Substitutions at the interface between a nanobody and a protein kinase

The target is a non-specific serine/threonine protein kinase from Bilateria.

Target sequence: MRDYKHSNIVEMYGSYLVDNELWVVMEYLDGGALTDLLVTSTGETRMNEQQIATVCKSVLKALAYLHSNGVIHRDIKSDSILLSTDGFVKLSDFGFCAQVMNEKKAQTIKRKSLVGTPYWMSPEVISRTPYSTEVDIWSLGIMVMEMVDGEPPYFNEQPLTAMRKIRDQPPPKLKNPHKASSLLQGFLGRCLIRDPSQRATAIDLLDHPFLRHAGNPSCLQTLLPQQTLAKGNFHMS

Starting nanobody, numbered sequentially rather than by an antibody scheme: QVQLQESGGGLVQAGGSLRLSCAASGSITSIDLGGWYRQAPGKQREFVAISTPGFSLYAGSVKGRFTISRDNAKNTVYLQMNSLEPEDTAVYYCNVDDGKKDYWGQGTQVTVSA

Here is the predicted structure of the unmutated complex.
Amino acid sequence: MRDYKHSNIVEMYGSYLVDNELWVVMEYLDGGALTDLLVTSTGETRMNEQQIATVCKSVLKALAYLHSNGVIHRDIKSDSILLSTDGFVKLSDFGFCAQVMNEKKAQTIKRKSLVGTPYWMSPEVISRTPYSTEVDIWSLGIMVMEMVDGEPPYFNEQPLTAMRKIRDQPPPKLKNPHKASSLLQGFLGRCLIRDPSQRATAIDLLDHPFLRHAGNPSCLQTLLPQQTLAKGNFHMS
Amino acid sequence: QVQLQESGGGLVQAGGSLRLSCAASGSITSIDLGGWYRQAPGKQREFVAISTPGFSLYAGSVKGRFTISRDNAKNTVYLQMNSLEPEDTAVYYCNVDDGKKDYWGQGTQVTVSA
């Protein structure tokens, strides 16, 4: 990751090559990853719409900053969102980032080979190359579905089947639409548009009425473990 | 009927290499998504790699050792397997989607001896 700094982006302090492994020293966030906060131990979803809007607003500020600098994150999902126990939200996991700008000297480092699972991928990532910053907005929409439903669409499908459905089907729908206000559904509908030229930008979404529900970081504190103030944990990704 | 013809399996020493091929014929006129899965004895079938028009997706267990590729003119998907380990021993299944439905091959045995 180049030296891009923002209050909603995990700060990288340095990187080192040790025995053919890349070690990254970065800011520690003691509240853990959002993916671990989505559901209770019994599988019930935990987040209310103020909390969802607060996370979305923080992530969108980071995305607006990255996209204005021609950077695509490419791995937006609840695993990539870190919280402090104070409720501050920061985007992490820049291992898949790509530069979009017309850089004849730039190298496309992560374009051809990916590791992992496809459930947050946009239709155009599966169908075509090259792609642009709009892919992060689709993935944000899928992350909203994680926050409402507890998991992304097609999560029980094999990877190739999920990719086919993402490529071919209409935008996925919430499993629990009764748990989502019309404003949340409207916000989600601006993210999950198959045609990337019609999909909202991060800047567009920052003005969306759903985000008026966003609170101060303190509203996220109720999601965080009370008994664990893990200090000094070294986080590597 | 549509047929996927897998080839290139066999016995190889640890550290060796094999190249699997999956040729589509019959009503399959193009390949949109092409992939490989594997199943070891007593285990569930697991994802290995998928090729799309724009990129390749890999399971973490094969990262850096396996390379998926395709030749659209031949309707064929390949899996180059390097640095093979005994844990890679399995039946390898080709899985192809032509934009309408997906198809499975019959499987080819790969055995990696210590």

All structures and outcomes described here are a model's predictions, and none has been measured experimentally.

Trial 1. The substitution I50Q, in the binder's CDR2, ranks far lower than the starting design, which remains the parent, the best design so far. Binder I50 rests against target P159, L160 and M163, a nonpolar patch on a helix. With glutamine there, the model cannot place the nanobody with confidence. A likely reason is that burying an amide strips it of water while this patch offers few hydrogen bonds in return.

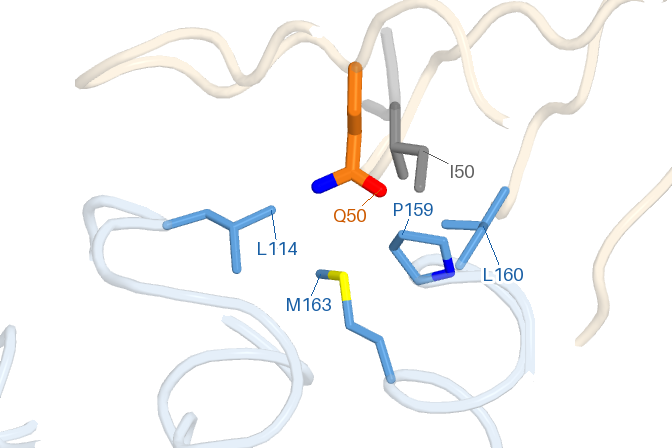
Binder substitution I50Q beside target L114, P159, L160 and M163, with the old side chain gray, the new one orange and target residues blue. These views use one predicted model apiece and draw its polar contacts as dashes; the description keeps to bonds found in a majority of the models.

Trial 2. With L33G in CDR1, the nanobody is much less likely to bind, by the model, and the parent is kept. Binder L33 lies against target L160, M163 and R164 on the same helix, whereas the variant has no reliable docked position. Glycine removes the side chain and loosens the backbone, and either effect could account for the loss.

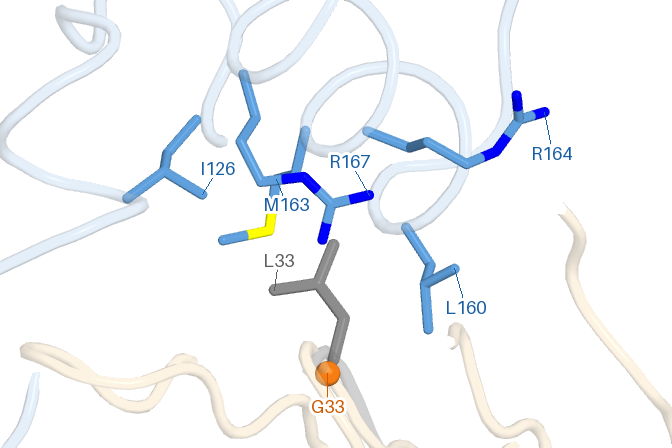
Binder L33G, overlaid on the parent's pose, with target I126, L160, M163, R164 and R167.

Trial 3. At the same position, L33M improves the modelled interface and gives a new parent. Methionine keeps leucine's contacts with target L160, M163 and R164. Elsewhere, binder D97 gains contact with target L160 and loses its salt bridge to R167. Since position 33 has the same partners as before, the contacts do not clearly explain the gain, though a flexible, unbranched chain may fit the helix surface more comfortably.

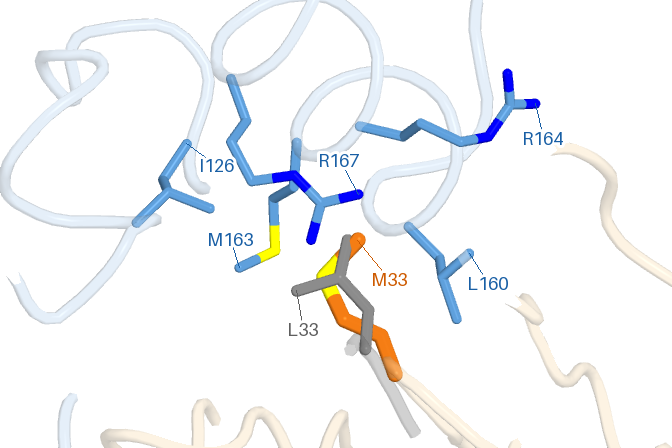
Binder L33M with target I126, L160, M163, R164 and R167.

Trial 4. In CDR2, L57E is predicted to destabilize the complex severely and is discarded. Binder L57 nestles among target L114, V115, G116, P118 and M121, a second largely nonpolar surface. The glutamate variant yields no trustworthy arrangement of the two proteins, probably because a carboxylate is costly to bury without a positive partner.

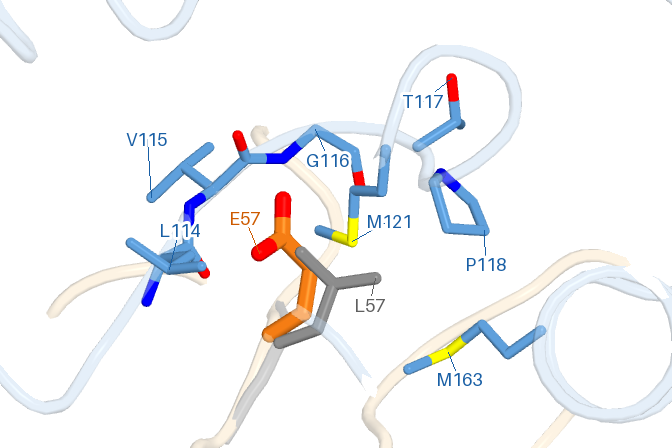
Binder L57E, superimposed on the parent's pose, with target L114 through P118, M121 and M163.

Trial 5. Predicted affinity decreases sharply with M33E in CDR1, so methionine stays. The parent's M33 touches target L160, M163 and R164, but the variant's placement is uncertain. Although target R164 and R167 might seem to invite an acid, the three substitutions at this position together suggest that nonpolar packing matters more here than complementary charge.

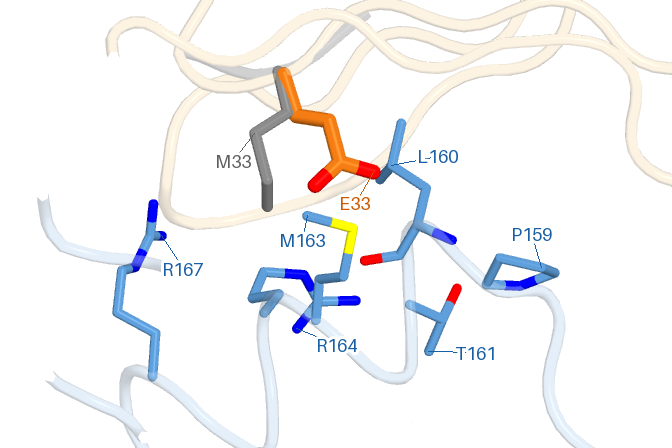
Binder M33E, overlaid on the parent's pose, near target L160, M163, R164 and R167.

Trial 6. The CDR3 substitution G99N ranks lower than the parent and is not retained. Binder G99 only grazes target R164 and D168, while asparagine makes a hydrogen bond to target R167. That added bond does not explain the decline. The loop may depend on glycine's small size or its unusual backbone freedom.

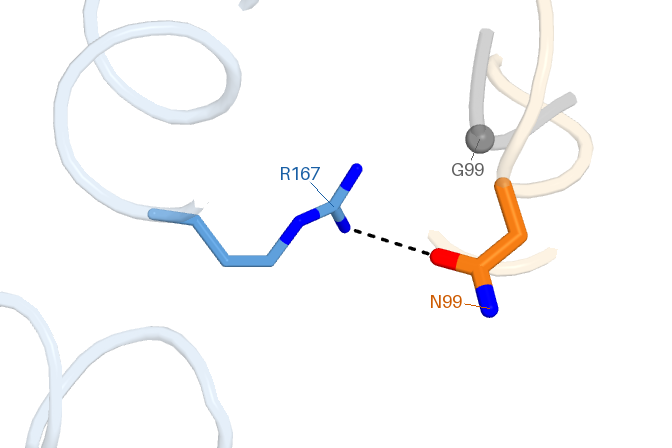
Binder G99N beside target R167.

Trial 7. When CDR2 receives L57I, the modelled interface deteriorates greatly, and leucine is kept. Isoleucine still meets target L114 and M121 and newly reaches M163, but it gives up leucine's contacts with V115, G116 and P118. The two side chains are isomers, with isoleucine branching nearer the backbone. This site therefore appears to select for shape as well as nonpolar character.

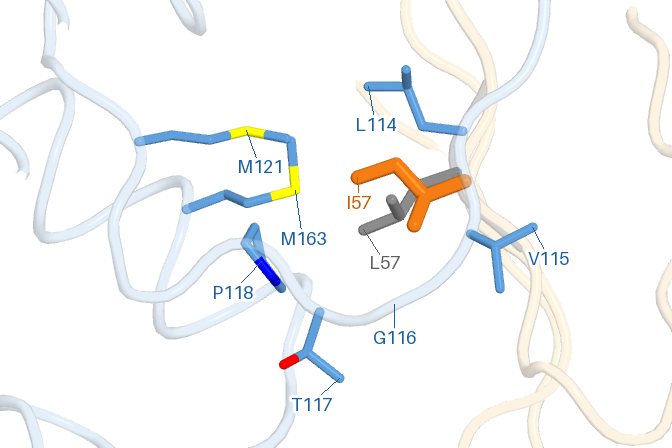
Binder L57I with target L114 through P118, M121 and M163.

Trial 8. Together, T52L and Y58S in CDR2 make the nanobody far less likely to bind, by the model, and neither is carried forward. In the parent, binder T52 only brushes target M163. Binder Y58 leans on target S113 and forms backbone hydrogen bonds with L114 and G116. The variant cannot be docked with confidence. Serine could make the same backbone bonds in principle, but losing the ring may leave that segment poorly supported, or leucine at 52 may crowd its neighbours. The trial cannot separate these possibilities.

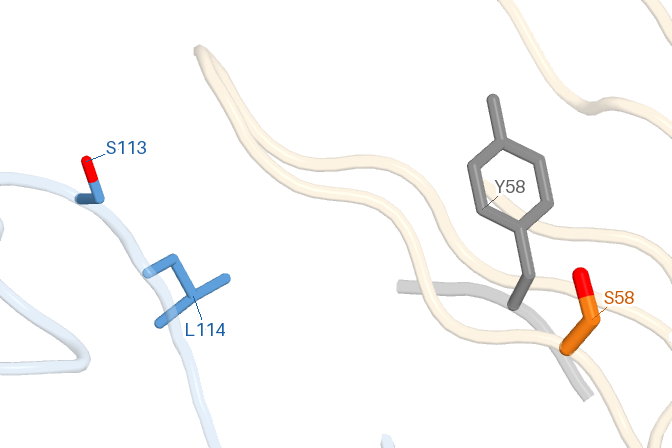
Binder Y58S with target S113 and L114.

Trial 9. The CDR2 pair F55W and L57K ranks far lower, leaving the parent in place. Binder F55 contacts target L114, M121 and M163, next to the surface covered by binder L57, and the model finds no dependable pose once both are replaced. A charged residue at 57 is a plausible cause, given L57E, but the bulk of tryptophan may also contribute.

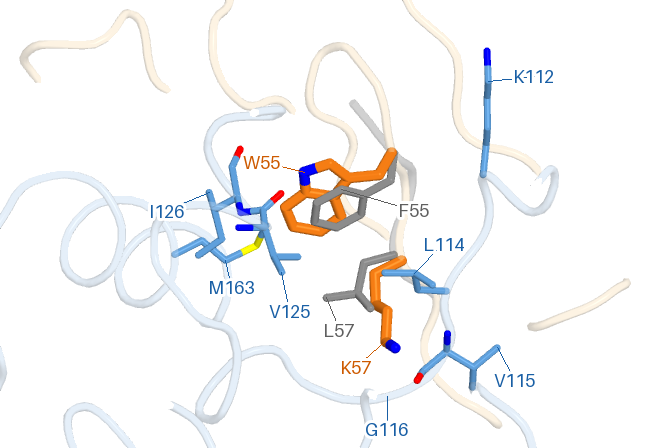
Binder F55W and L57K, laid over the parent's pose, near target L114, V115, G116, V125 and M163.

Trial 10. Combining S56N in CDR2 with K100S in CDR3 leaves predicted affinity essentially unchanged, and the parent stands. Like serine, binder N56 hydrogen bonds to target K112 and L114 from backbone to backbone, which needs no particular side chain. Binder residue 100 makes only glancing contact with target R164 as either lysine or serine. Both observations fit a neutral result.

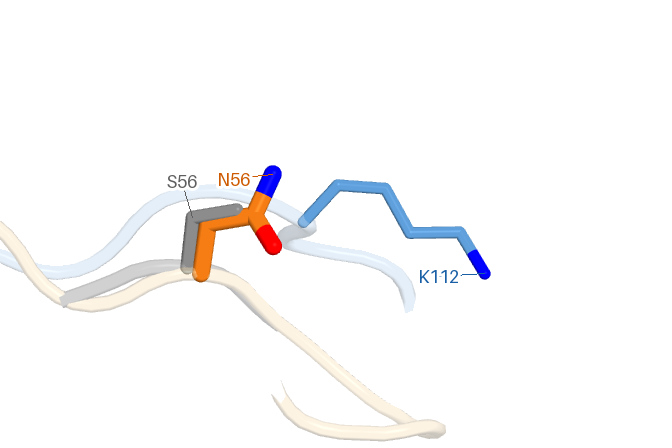
Binder S56N beside target K112.

Trial 11. Introduced together in CDR2, P53S and S56T are predicted to destabilize the complex strongly, and both are dropped. Binder P53 sits against target R128, which serine scarcely reaches. Binder T56 keeps the backbone bonds to target K112 and L114 and adds a hydrogen bond to S113, while binder N95 gains contact with target L160. Losing proline's packing and rigidity may outweigh these additions, although a penalty from the branched threonine cannot be excluded.

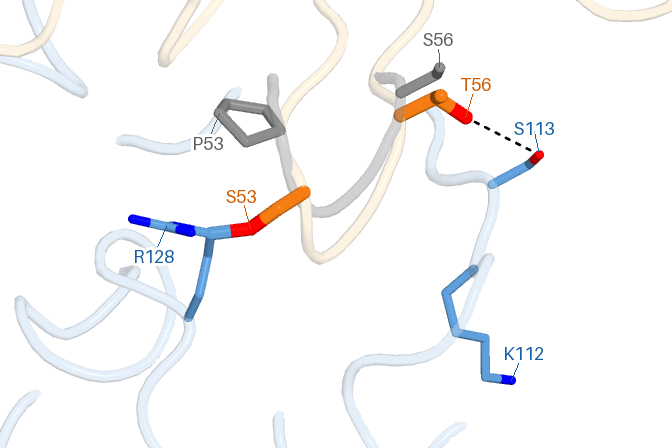
Binder P53S and S56T with target K112, S113 and R128.

Trial 12. With G99W in CDR3, the design ranks far below the parent and is set aside. Tryptophan lies against target R167, where glycine only skirted R164 and D168. As with G99N, a new contact accompanies a poorer prediction, so the contacts alone give no explanation. The greater penalty for the larger residue is consistent with a loop that has little room for a side chain here.

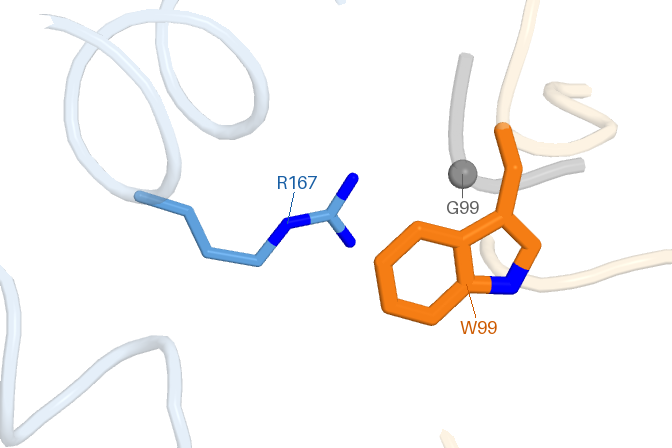
Binder G99W beside target R167.

Trial 13. The neighbouring CDR2 substitutions G54N and F55I increase predicted affinity, and the variant becomes the parent. Binder G54 hardly meets target R128, whereas asparagine hydrogen bonds to the target backbone at E124, V125, S127 and T129. An amide suits exposed backbone because it can both donate and accept hydrogen bonds. Binder I55 keeps phenylalanine's contacts with target L114 and M121 and exchanges M163 for V125. Salt bridges also form from binder D32 to target R128 and from binder D97 to target R167. The asparagine's bonds are an attractive explanation, but neither substitution is tested alone.

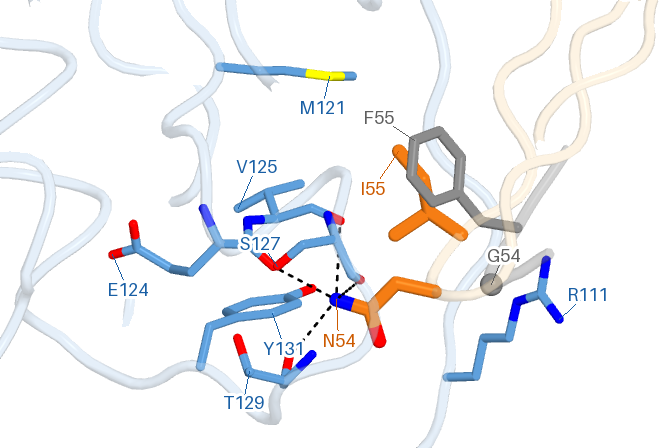
Binder G54N and F55I near target M121, E124, V125, S127 and T129.

Trial 14. With S56D in CDR2 and D102E in CDR3, the modelled interface improves, and both are kept. In this parent, binder S56 pairs its backbone with target L114; D56 does so too and restores the backbone bond to target K112. Binder E102 preserves aspartate's salt bridge to target R164, adds a hydrogen bond to T161, and lies along L160, T161 and R164. The salt bridge from binder D32 to target R128 is lost. Glutamate's extra methylene plausibly brings the helix within reach, though the gain can be assigned only to the pair.

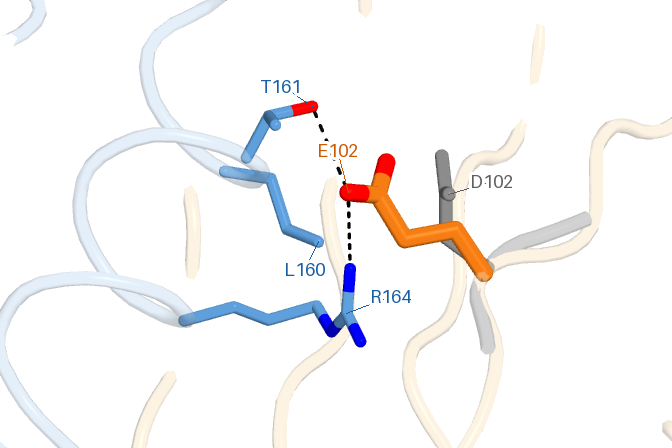
Binder D102E with target L160, T161 and R164.

The best design overall comes from trial 14 and carries L33M, G54N, F55I, S56D and D102E. It ranks far higher than the starting nanobody, and its interface is predicted with confidence.

Final sequence: QVQLQESGGGLVQAGGSLRLSCAASGSITSIDMGGWYRQAPGKQREFVAISTPNIDLYAGSVKGRFTISRDNAKNTVYLQMNSLEPEDTAVYYCNVDDGKKEYWGQGTQVTVSA

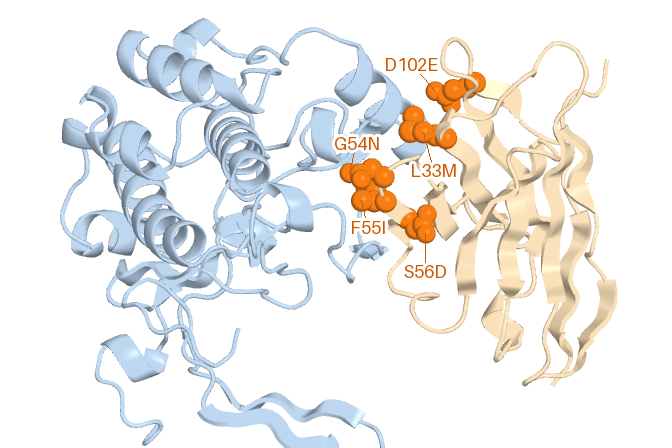
The whole final complex, with the target pale blue, the binder pale orange and the side chains that differ from the start as orange spheres.

Against this target, the predictions favor nonpolar side chains on two surfaces. On the target helix running from P159 through R164, they favor isoleucine at binder position 50 and methionine at 33, with framework Y37 and F47 alongside. On the target surface from L114 to M121, they favor leucine at binder position 57, accompanied by a nonpolar residue such as isoleucine at 55. Binder positions 56 and 58 pair with the target backbone at K112, L114 and G116. Serine, asparagine and aspartate all appear acceptable at 56, while tyrosine is the safer choice at 58.

Around this core, the predictions favor polar groups that reach a partner. Binder N54, introduced with I55, bonds to the backbone of target V125 in the final model. The binder's acidic D32, D97 and E102, the last introduced with D56, engage the target's R164 and R167 between them.

The predictions disfavor glutamine at binder position 50, glycine or glutamate at 33, and glutamate or even isoleucine at 57. They also argue for keeping G99 and, less certainly because they change only in pairs, T52, P53 and Y58. An added contact does not by itself raise predicted affinity, as both substitutions at 99 show.